The target is a globin domain-containing protein from Gammaproteobacteria.

Target sequence: MLSHDQEALIAATAPVVAEHLEAITRRFYPLMFERYPEVKVLFNEVHQQNGSQPRALAGAVLAYVQLRGNPARARAALDIVVSKHVSLNILPEHYPIVGECLMAAIGEVLGDALTPEIADAWGALYGELADLLIDLEDQRYREFECRPGGWRGARRFKIARTRQESAVIRSFVLEPDDGGPVAD

Starting nanobody (VHH), numbered sequentially along the chain: QVQLQESGGGLVQAGGSLRLSCAASGRISSIFAVGWFRQAPGKEREFVATVSWVSKEAVYADFVKGRFTLSRDNAKNMVYLQMNSLKPEDTAVYYCGAKRGNLDTTDVEWYGYWGQGTQVTVSS

Backbone model:
Amino acid sequence: MLSHDQEALIAATAPVVAEHLEAITRRFYPLMFERYPEVKVLFNEVHQQNGSQPRALAGAVLAYVQLRGNPARARAALDIVVSKHVSLNILPEHYPIVGECLMAAIGEVLGDALTPEIADAWGALYGELADLLIDLEDQRYREFECRPGGWRGARRFKIARTRQESAVIRSFVLEPDDGGPVAD
Amino acid sequence: QVQLQESGGGLVQAGGSLRLSCAASGRISSIFAVGWFRQAPGKEREFVATVSWVSKEAVYADFVKGRFTLSRDNAKNMVYLQMNSLKPEDTAVYYCGAKRGNLDTTDVEWYGYWGQGTQVTVSS
Repeated sequence: MLSHDQEALIAATAPVVAEHLEAITRRFYPLMFERYPEVKVLFNEVHQQNGSQPRALAGAVLAYVQLRGNPARARAALDIVVSKHVSLNILPEHYPIVGECLMAAIGEVLGDALTPEIADAWGALYGELADLLIDLEDQRYREFECRPGGWRGARRFKIARTRQESAVIRSFVLEPDDGGPVAD
Repeated sequence: QVQLQESGGGLVQAGGSLRLSCAASGRISSIFAVGWFRQAPGKEREFVATVSWVSKEAVYADFVKGRFTLSRDNAKNMVYLQMNSLKPEDTAVYYCGAKRGNLDTTDVEWYGYWGQGTQVTVSS
């Protein structure tokens, strides 16, 4: 999929991208939210709980550089990412948005060091990863949809009960608006 | 990878119209922009019209000012260039290109994938 020249360019530039990973990540999110405000909800719904934070996509792309030579290991490593994306209802249409903004952020941080050839190589690498994730996520969506009480996409729920668990924690019990079953 | 195929070129009299088509196939999900460029004999390839695959914004070269219109059919992965009011100086080979990378869609050097080109000849 990537040419030999592109693989060589990725190998030569991966250390530079890794060195600037935090700067790239800090530029990526404001750029994406400014240009594509409709995706902001996907990250606002992933609140900080127990110290969790949104993962830097640039870091995932860098990890994939090491894993792409071993498909079984790559699939295993991506399994957790796929499960998280399915829980957030990540869709194929989100990947081009993320890819465009990621490449722009890399370009802003690296400046003249990012030649057109290097940019094309990283874009091709991102596209390979995106296609793999889209396929794996579609398989998970189909599997869940086919289970008793399963569904695909968003499903409406209502608050059936609330419960005060402590002075500062309240629980909400949800039930499907349509009254149907909920898969395990 | 990405494969591009142009069609729709031909011979037309000045003032006439042509519609060019570009079919994209392969790993289309990673394309960030598609555009039309042209090259006359002895000249360098120059920007004509581009569209971001993501934002759907179109940008046009000044010399095509209001004469050319770029459109896209997402279902068929097709990009079209409607060329009206053609002039002899529009005679060139027209290339469809696909881009990965930064947000500047007009720079020919940032296009990594190209079709074989289609000849447009405008007689006076």

All structures and outcomes described here are computed predictions about the binding interface, not measurements.

Q: What happens when the binder's CDR3 changes from N to D at position 102?

A: The variant is predicted to bind more weakly, so the starting design remains the parent, the design on which the next step builds. N102 has no steady contact with the target, and the aspartate version cannot be placed with confidence, so the contacts leave the loss unexplained.

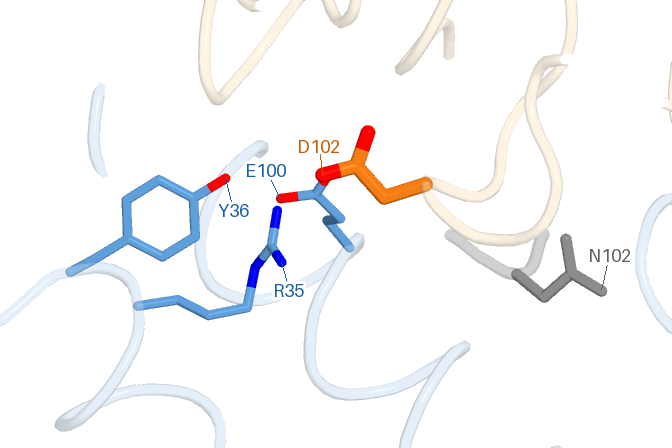
N to D at position 102, overlaid on the parent's pose, with the old side chain gray, the new one orange and target R35, Y36 and E100 blue. Each close-up shows one of several predicted models, with close polar atoms joined by dashes; some don't hold up in repeat predictions, and the text doesn't count them.

Q: What about S to G at position 30, in CDR1?

A: This is predicted to bind much more tightly and becomes the parent. Serine and glycine alike only graze target G123 and G127, but binder S29 now packs against G127, and binder S55 gains a backbone hydrogen bond with target Y36. Glycines leave a flat patch on a helix, and removing the side chain opposite them may let CDR1 settle against it.

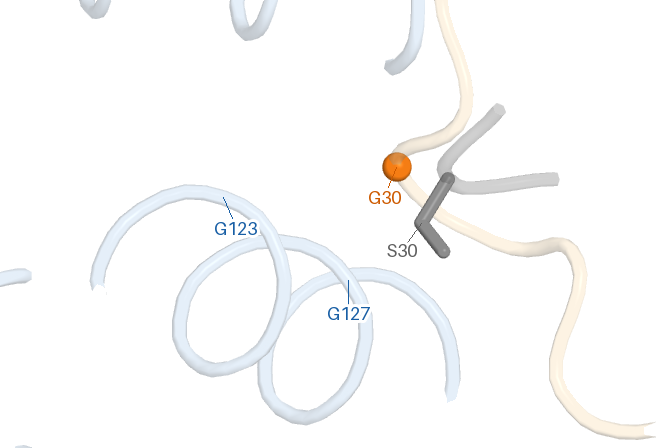
S to G at position 30, beside target G123 and G127.

Q: How do R to K at position 27 in CDR1 and Y to S at position 113 in CDR3 fare together?

A: They come out far behind in the prediction and are dropped. K27 rests on target G127, whereas R27 rested on M1. Y113 packed against target D120 and hydrogen-bonded to it, but the short serine makes no lasting contact. The new contacts of binder S29 and S55 also disappear, as does the packing of binder R100 on target G123. Neither mutation can be blamed alone.

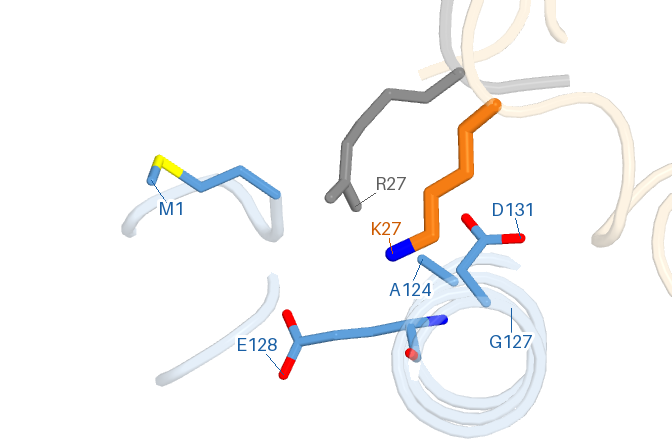
R to K at position 27, with target M1, A124, G127, E128 and D131.

Q: What does V to L at position 54, in CDR2, do?

A: It is predicted to be very damaging, and valine stays. V54 sits against target Y36, P96, I97 and E100, while the leucine variant has no reliable binding position. Both side chains are hydrophobic, so the likely problem is leucine's extra length or different branching.

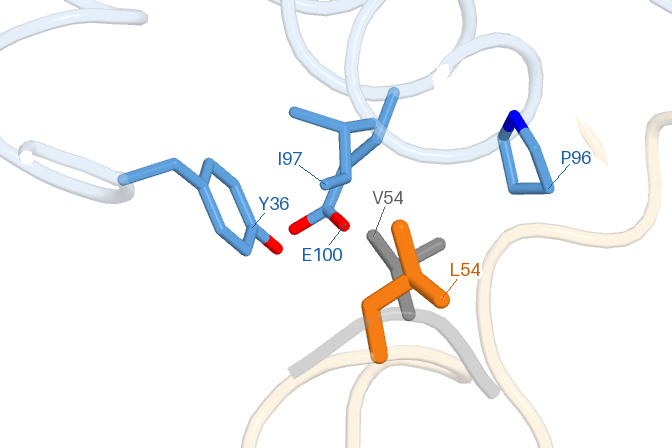
V to L at position 54, among target Y36, P96, I97 and E100.

Q: And S to D at position 29, in CDR1?

A: Predicted binding is much weaker, so the parent stands. S29 packs against target G127 and hydrogen-bonds to D131; with aspartate, the modelled complex becomes uncertain. Replacing a hydrogen-bond donor with a negative charge next to D131 probably turns attraction into repulsion.

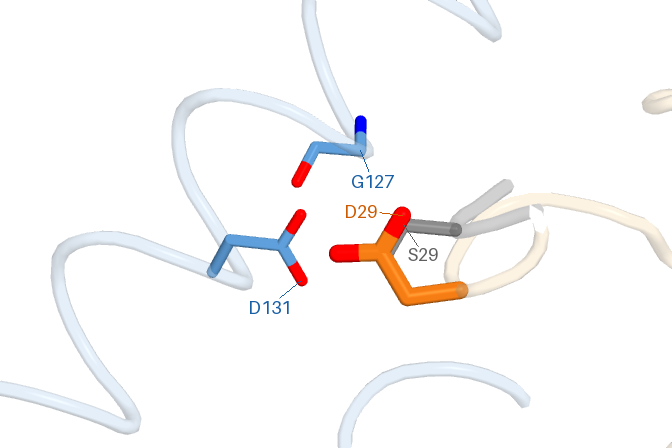
S to D at position 29, overlaid on the parent's pose near target G127 and D131.

Q: What follows from pairing G to N at position 30 with L to V at position 103, in CDR3?

A: The pair falls far behind in the prediction and is not kept. In the parent, G30 skims target G123 and G127, and L103 lies against target R35, E100 and A104. The variant's placement is too doubtful to read contacts from. A side chain at position 30 may crowd the helix, but this step cannot separate that from the valine's effect.

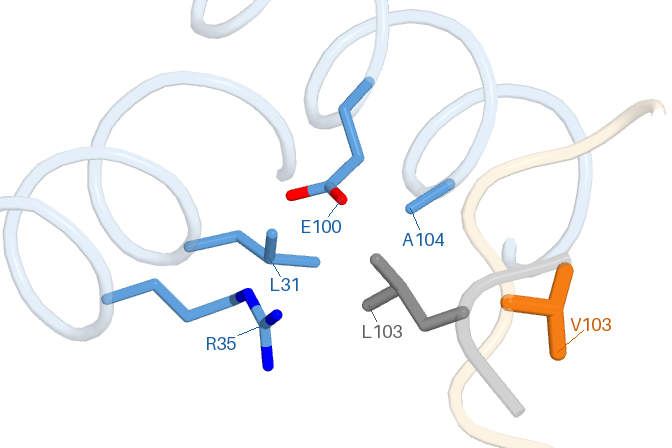
L to V at position 103, overlaid on the parent's pose with target L31, R35, E100 and A104.

Q: How does the design respond to R to L at position 100, in CDR3?

A: It is predicted to bind far more weakly, and arginine is retained. R100 lies along target D120, G123 and A124 and forms a salt bridge with D120. No dependable arrangement emerges for the leucine variant, plausibly because it lacks both arginine's reach and its charge.

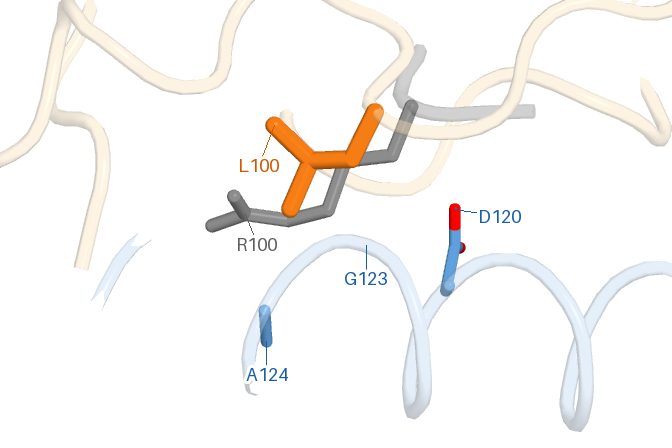
R to L at position 100, facing target D120, G123 and A124.

Q: What is the effect of L to P at position 103?

A: The mutation is predicted to be advantageous and is carried forward. Proline still packs against target E100 and A104 but leaves R35, which now forms a salt bridge with binder D104. Meanwhile, binder V54 loses its packing on target E100, and binder S55 loses its packing and hydrogen bond with target Y36. Proline restricts the backbone and may hold CDR3 in a shape that brings D104 to R35, outweighing those losses.

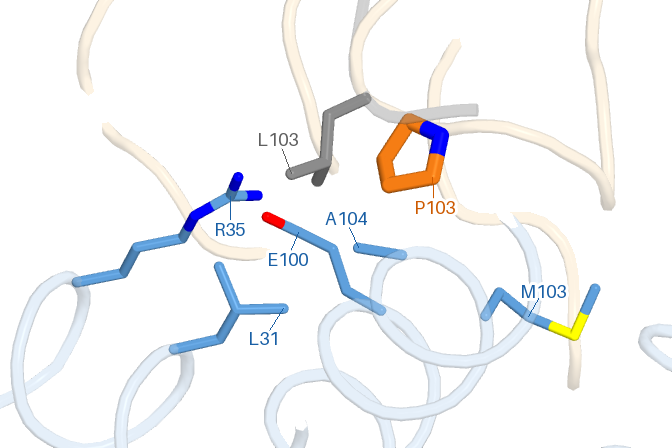
L to P at position 103, with target L31, R35, E100, M103 and A104.

Q: What about S to N at position 55, in CDR2?

A: It is predicted to be tolerated, with no real gain, so serine stays. S55 only brushes target Y36, and asparagine brushes Y36 and E100. Exchanging small polar residues seems to matter little where contact is so light.

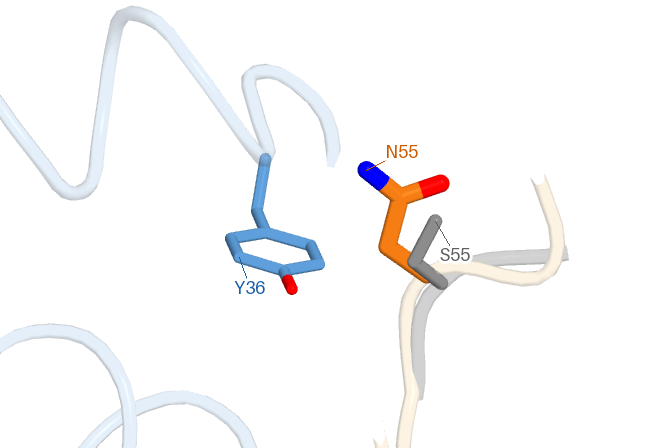
S to N at position 55, near target Y36.

Q: What does D to S at position 104, in CDR3, do?

A: The variant comes out behind in the prediction, and aspartate is kept. D104 forms a salt bridge with target R35, though it also lies near the like charge of target E108. Serine has no steady partner, and binder P103 loses its packing on target A104, while binder S55 regains packing on target Y36. The salt bridge appears to be worth more than relief from the nearby repulsion.

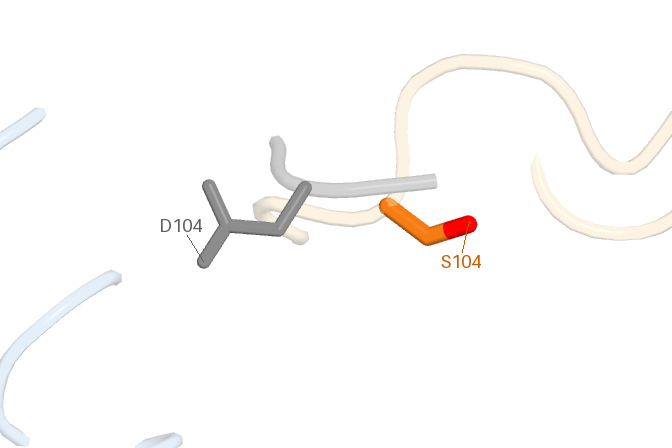
D to S at position 104, with the old binder overlaid on the new pose and no target residue near enough to draw.

Q: How does V to A at position 54 fare together with N to D at position 102?

A: The combination is predicted to bind more tightly and becomes the parent. A54 keeps valine's contacts with target Y36, P96 and I97. Around it, binder S52 gains a hydrogen bond to Y36, and binder W53 and S55 pack against P96 and Y36 respectively, as though the smaller residue lets CDR2 draw closer. Where N102 had no stable contact, D102 forms a salt bridge with target R35 and takes over packing on target A104 from binder P103.

The same aspartate was unfavorable alone in the starting design, so its value may depend on A54 or P103. Alanine is never tested alone, and the credit belongs to the pair.

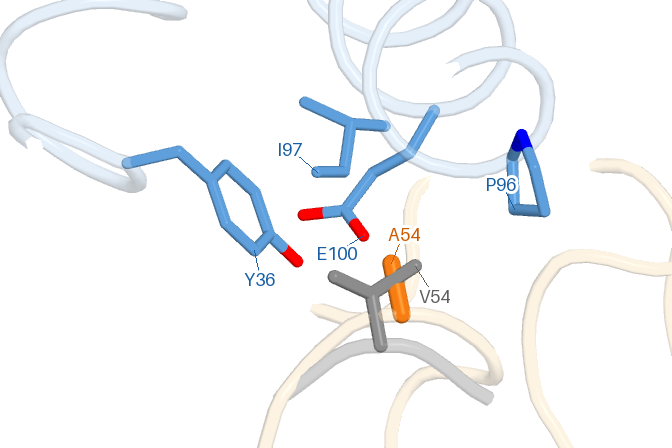
V to A at position 54, among target Y36, P96, I97 and E100.

Q: What happens with R to Y at position 100?

A: It is predicted to be strongly damaging and is discarded. Tyrosine still packs against target D120 and G123, but gives up A124 and the salt bridge. Binder F32, S52 and D102 also lose contacts with target Y126, Y36 and A104, respectively. New contacts from binder Q1, R27 and Y113 to target M1, E128 and Q6 do not compensate, suggesting that bulk cannot replace a positive charge here.

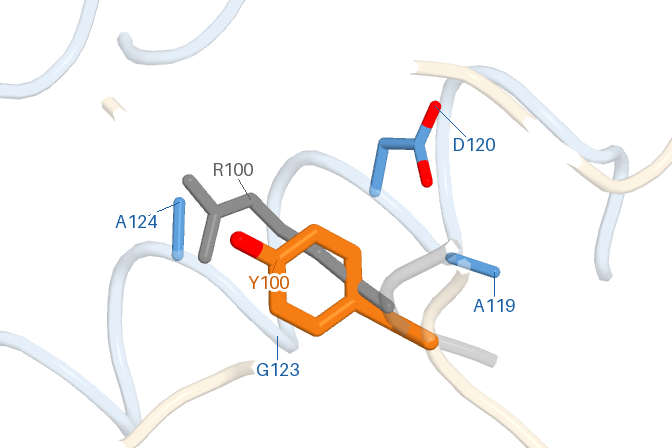
R to Y at position 100, with target A119, D120, G123 and A124.

Q: And S to N at position 29?

A: It comes out about level in the prediction, leaving the parent unchanged. Asparagine preserves the packing on target G127 and the hydrogen bond to D131, and adds packing on A130, while binder R27 gains contact with target E128. Set beside the aspartate result, this suggests that the position needs a neutral hydrogen-bond donor.

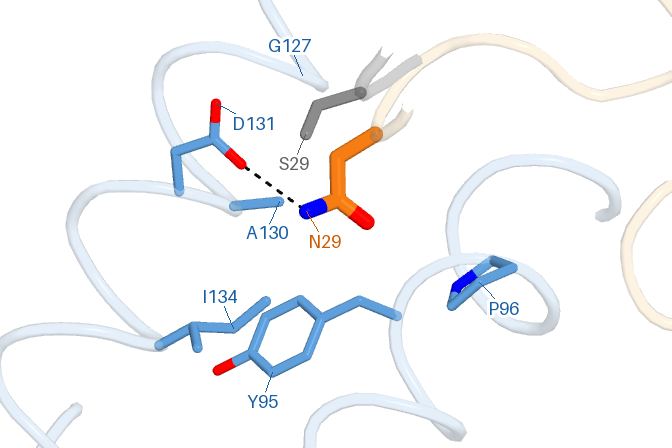
S to N at position 29, with nearby target residues including G127, A130 and D131.

Q: What is the effect of R to N at position 100?

A: Binding is predicted to be much weaker, so arginine stays. Asparagine packs against target D120 and G123 and hydrogen-bonds to the D120 backbone, but loses the salt bridge and A124. Although binder R27 gains packing on target G127 and E128, binder S52 and Y113 lose their hydrogen bonds to target Y36 and D120, and binder D104 loses its salt bridge. Leucine, tyrosine and asparagine all fare badly, which points to a need for arginine's long, positive side chain.

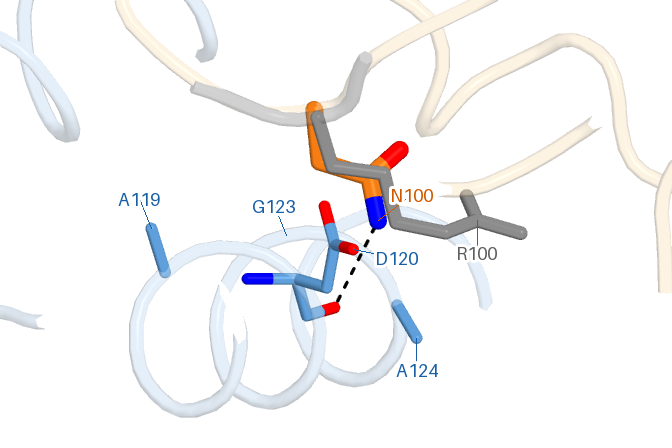
R to N at position 100, with target A119, D120, G123 and A124.

Q: How does the design respond to G to Y at position 30?

A: It drops far behind in the prediction, and glycine is retained. Tyrosine packs against target G127, which glycine only skimmed, but binder S29 loses its own packing there and binder W53 comes away from target P96. The ring probably props the binder away from the helix.

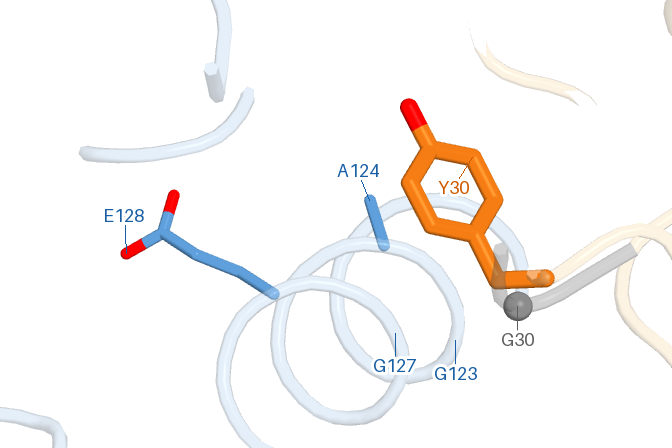
G to Y at position 30, facing target G123, A124, G127 and E128.

Q: What about G to Q at position 30?

A: This is also predicted to bind far more weakly and is not kept. Glutamine makes fuller contact than glycine, packing on target G127 and A130 and hydrogen-bonding to D131, yet binder S29 again loses its packing on G127. Glycine's small size or backbone freedom seems to count for more than anything these side chains add.

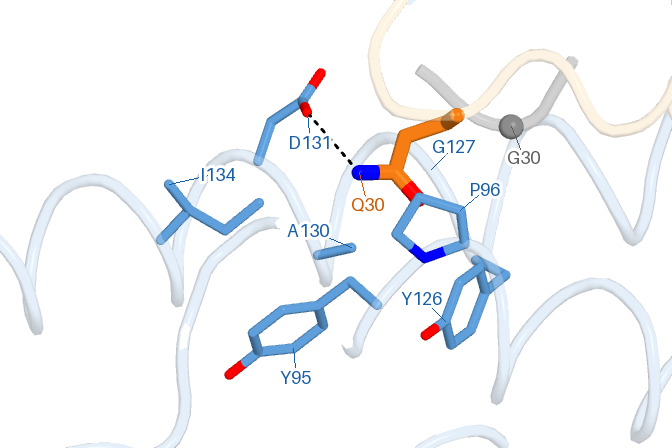
G to Q at position 30, with nearby target residues including G127, A130 and D131.

Q: What follows from A to T at position 58 in CDR2, together with G to T at position 101 in CDR3?

A: The pair is predicted to be tolerated but no better, so the parent stands. Position 58 has no lasting target contact in either form. G101 grazes target A119, and threonine grazes M103 as well. Binder R100 gains a hydrogen bond to the target D120 backbone, and binder E109 packs on target P116. Binder D102 shifts its packing from target A104 to E100, which binder P103 leaves. These changes appear to balance out.

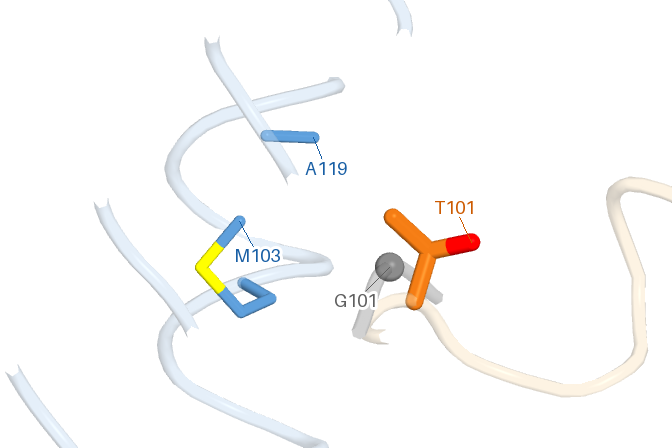
G to T at position 101, near target M103 and A119.

The best design overall carries S to G at position 30, V to A at position 54, N to D at position 102 and L to P at position 103. It is predicted to bind much more tightly than the starting nanobody, and its interface is modelled with confidence.

Final sequence: QVQLQESGGGLVQAGGSLRLSCAASGRISGIFAVGWFRQAPGKEREFVATVSWASKEAVYADFVKGRFTLSRDNAKNMVYLQMNSLKPEDTAVYYCGAKRGDPDTTDVEWYGYWGQGTQVTVSS

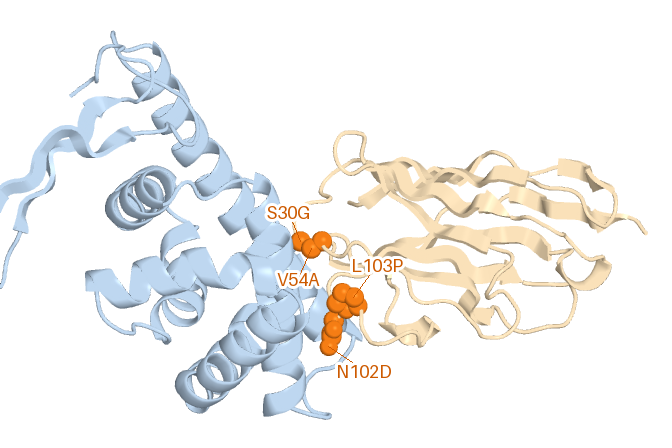
The whole final complex, with the target pale blue, the binder pale orange and the side chains that differ from the start as orange spheres.

Q: What does this target want from a binder?

A: Along the target helix from A119 to D131, the predictions favor a close fit with matched polar partners. That means binder arginine at position 100 opposite target D120, glycine at position 30 over target G123 and G127, and a neutral donor, serine or asparagine, at position 29 beside target D131.

Around target Y36 and P96, they favor a small hydrophobic residue at binder position 54, flanked by contacts from S52, W53 and S55. Near target R35, they favor proline at binder position 103 and aspartate at 104, with aspartate at 102 supported only in the company of A54 and P103.

Aromatic binder residues complete the modelled interface, though none is tested alone: F32 on target G99, E100, M103 and Y126, W110 on target T115, P116 and A119, and Y113 on target D120.

The predictions argue against a side chain at binder position 30, a negative charge at 29, leucine at 54, and removing the charge at 100 or 104. At positions 30 and 100 especially, a replacement can make new contacts and still leave predicted binding far weaker.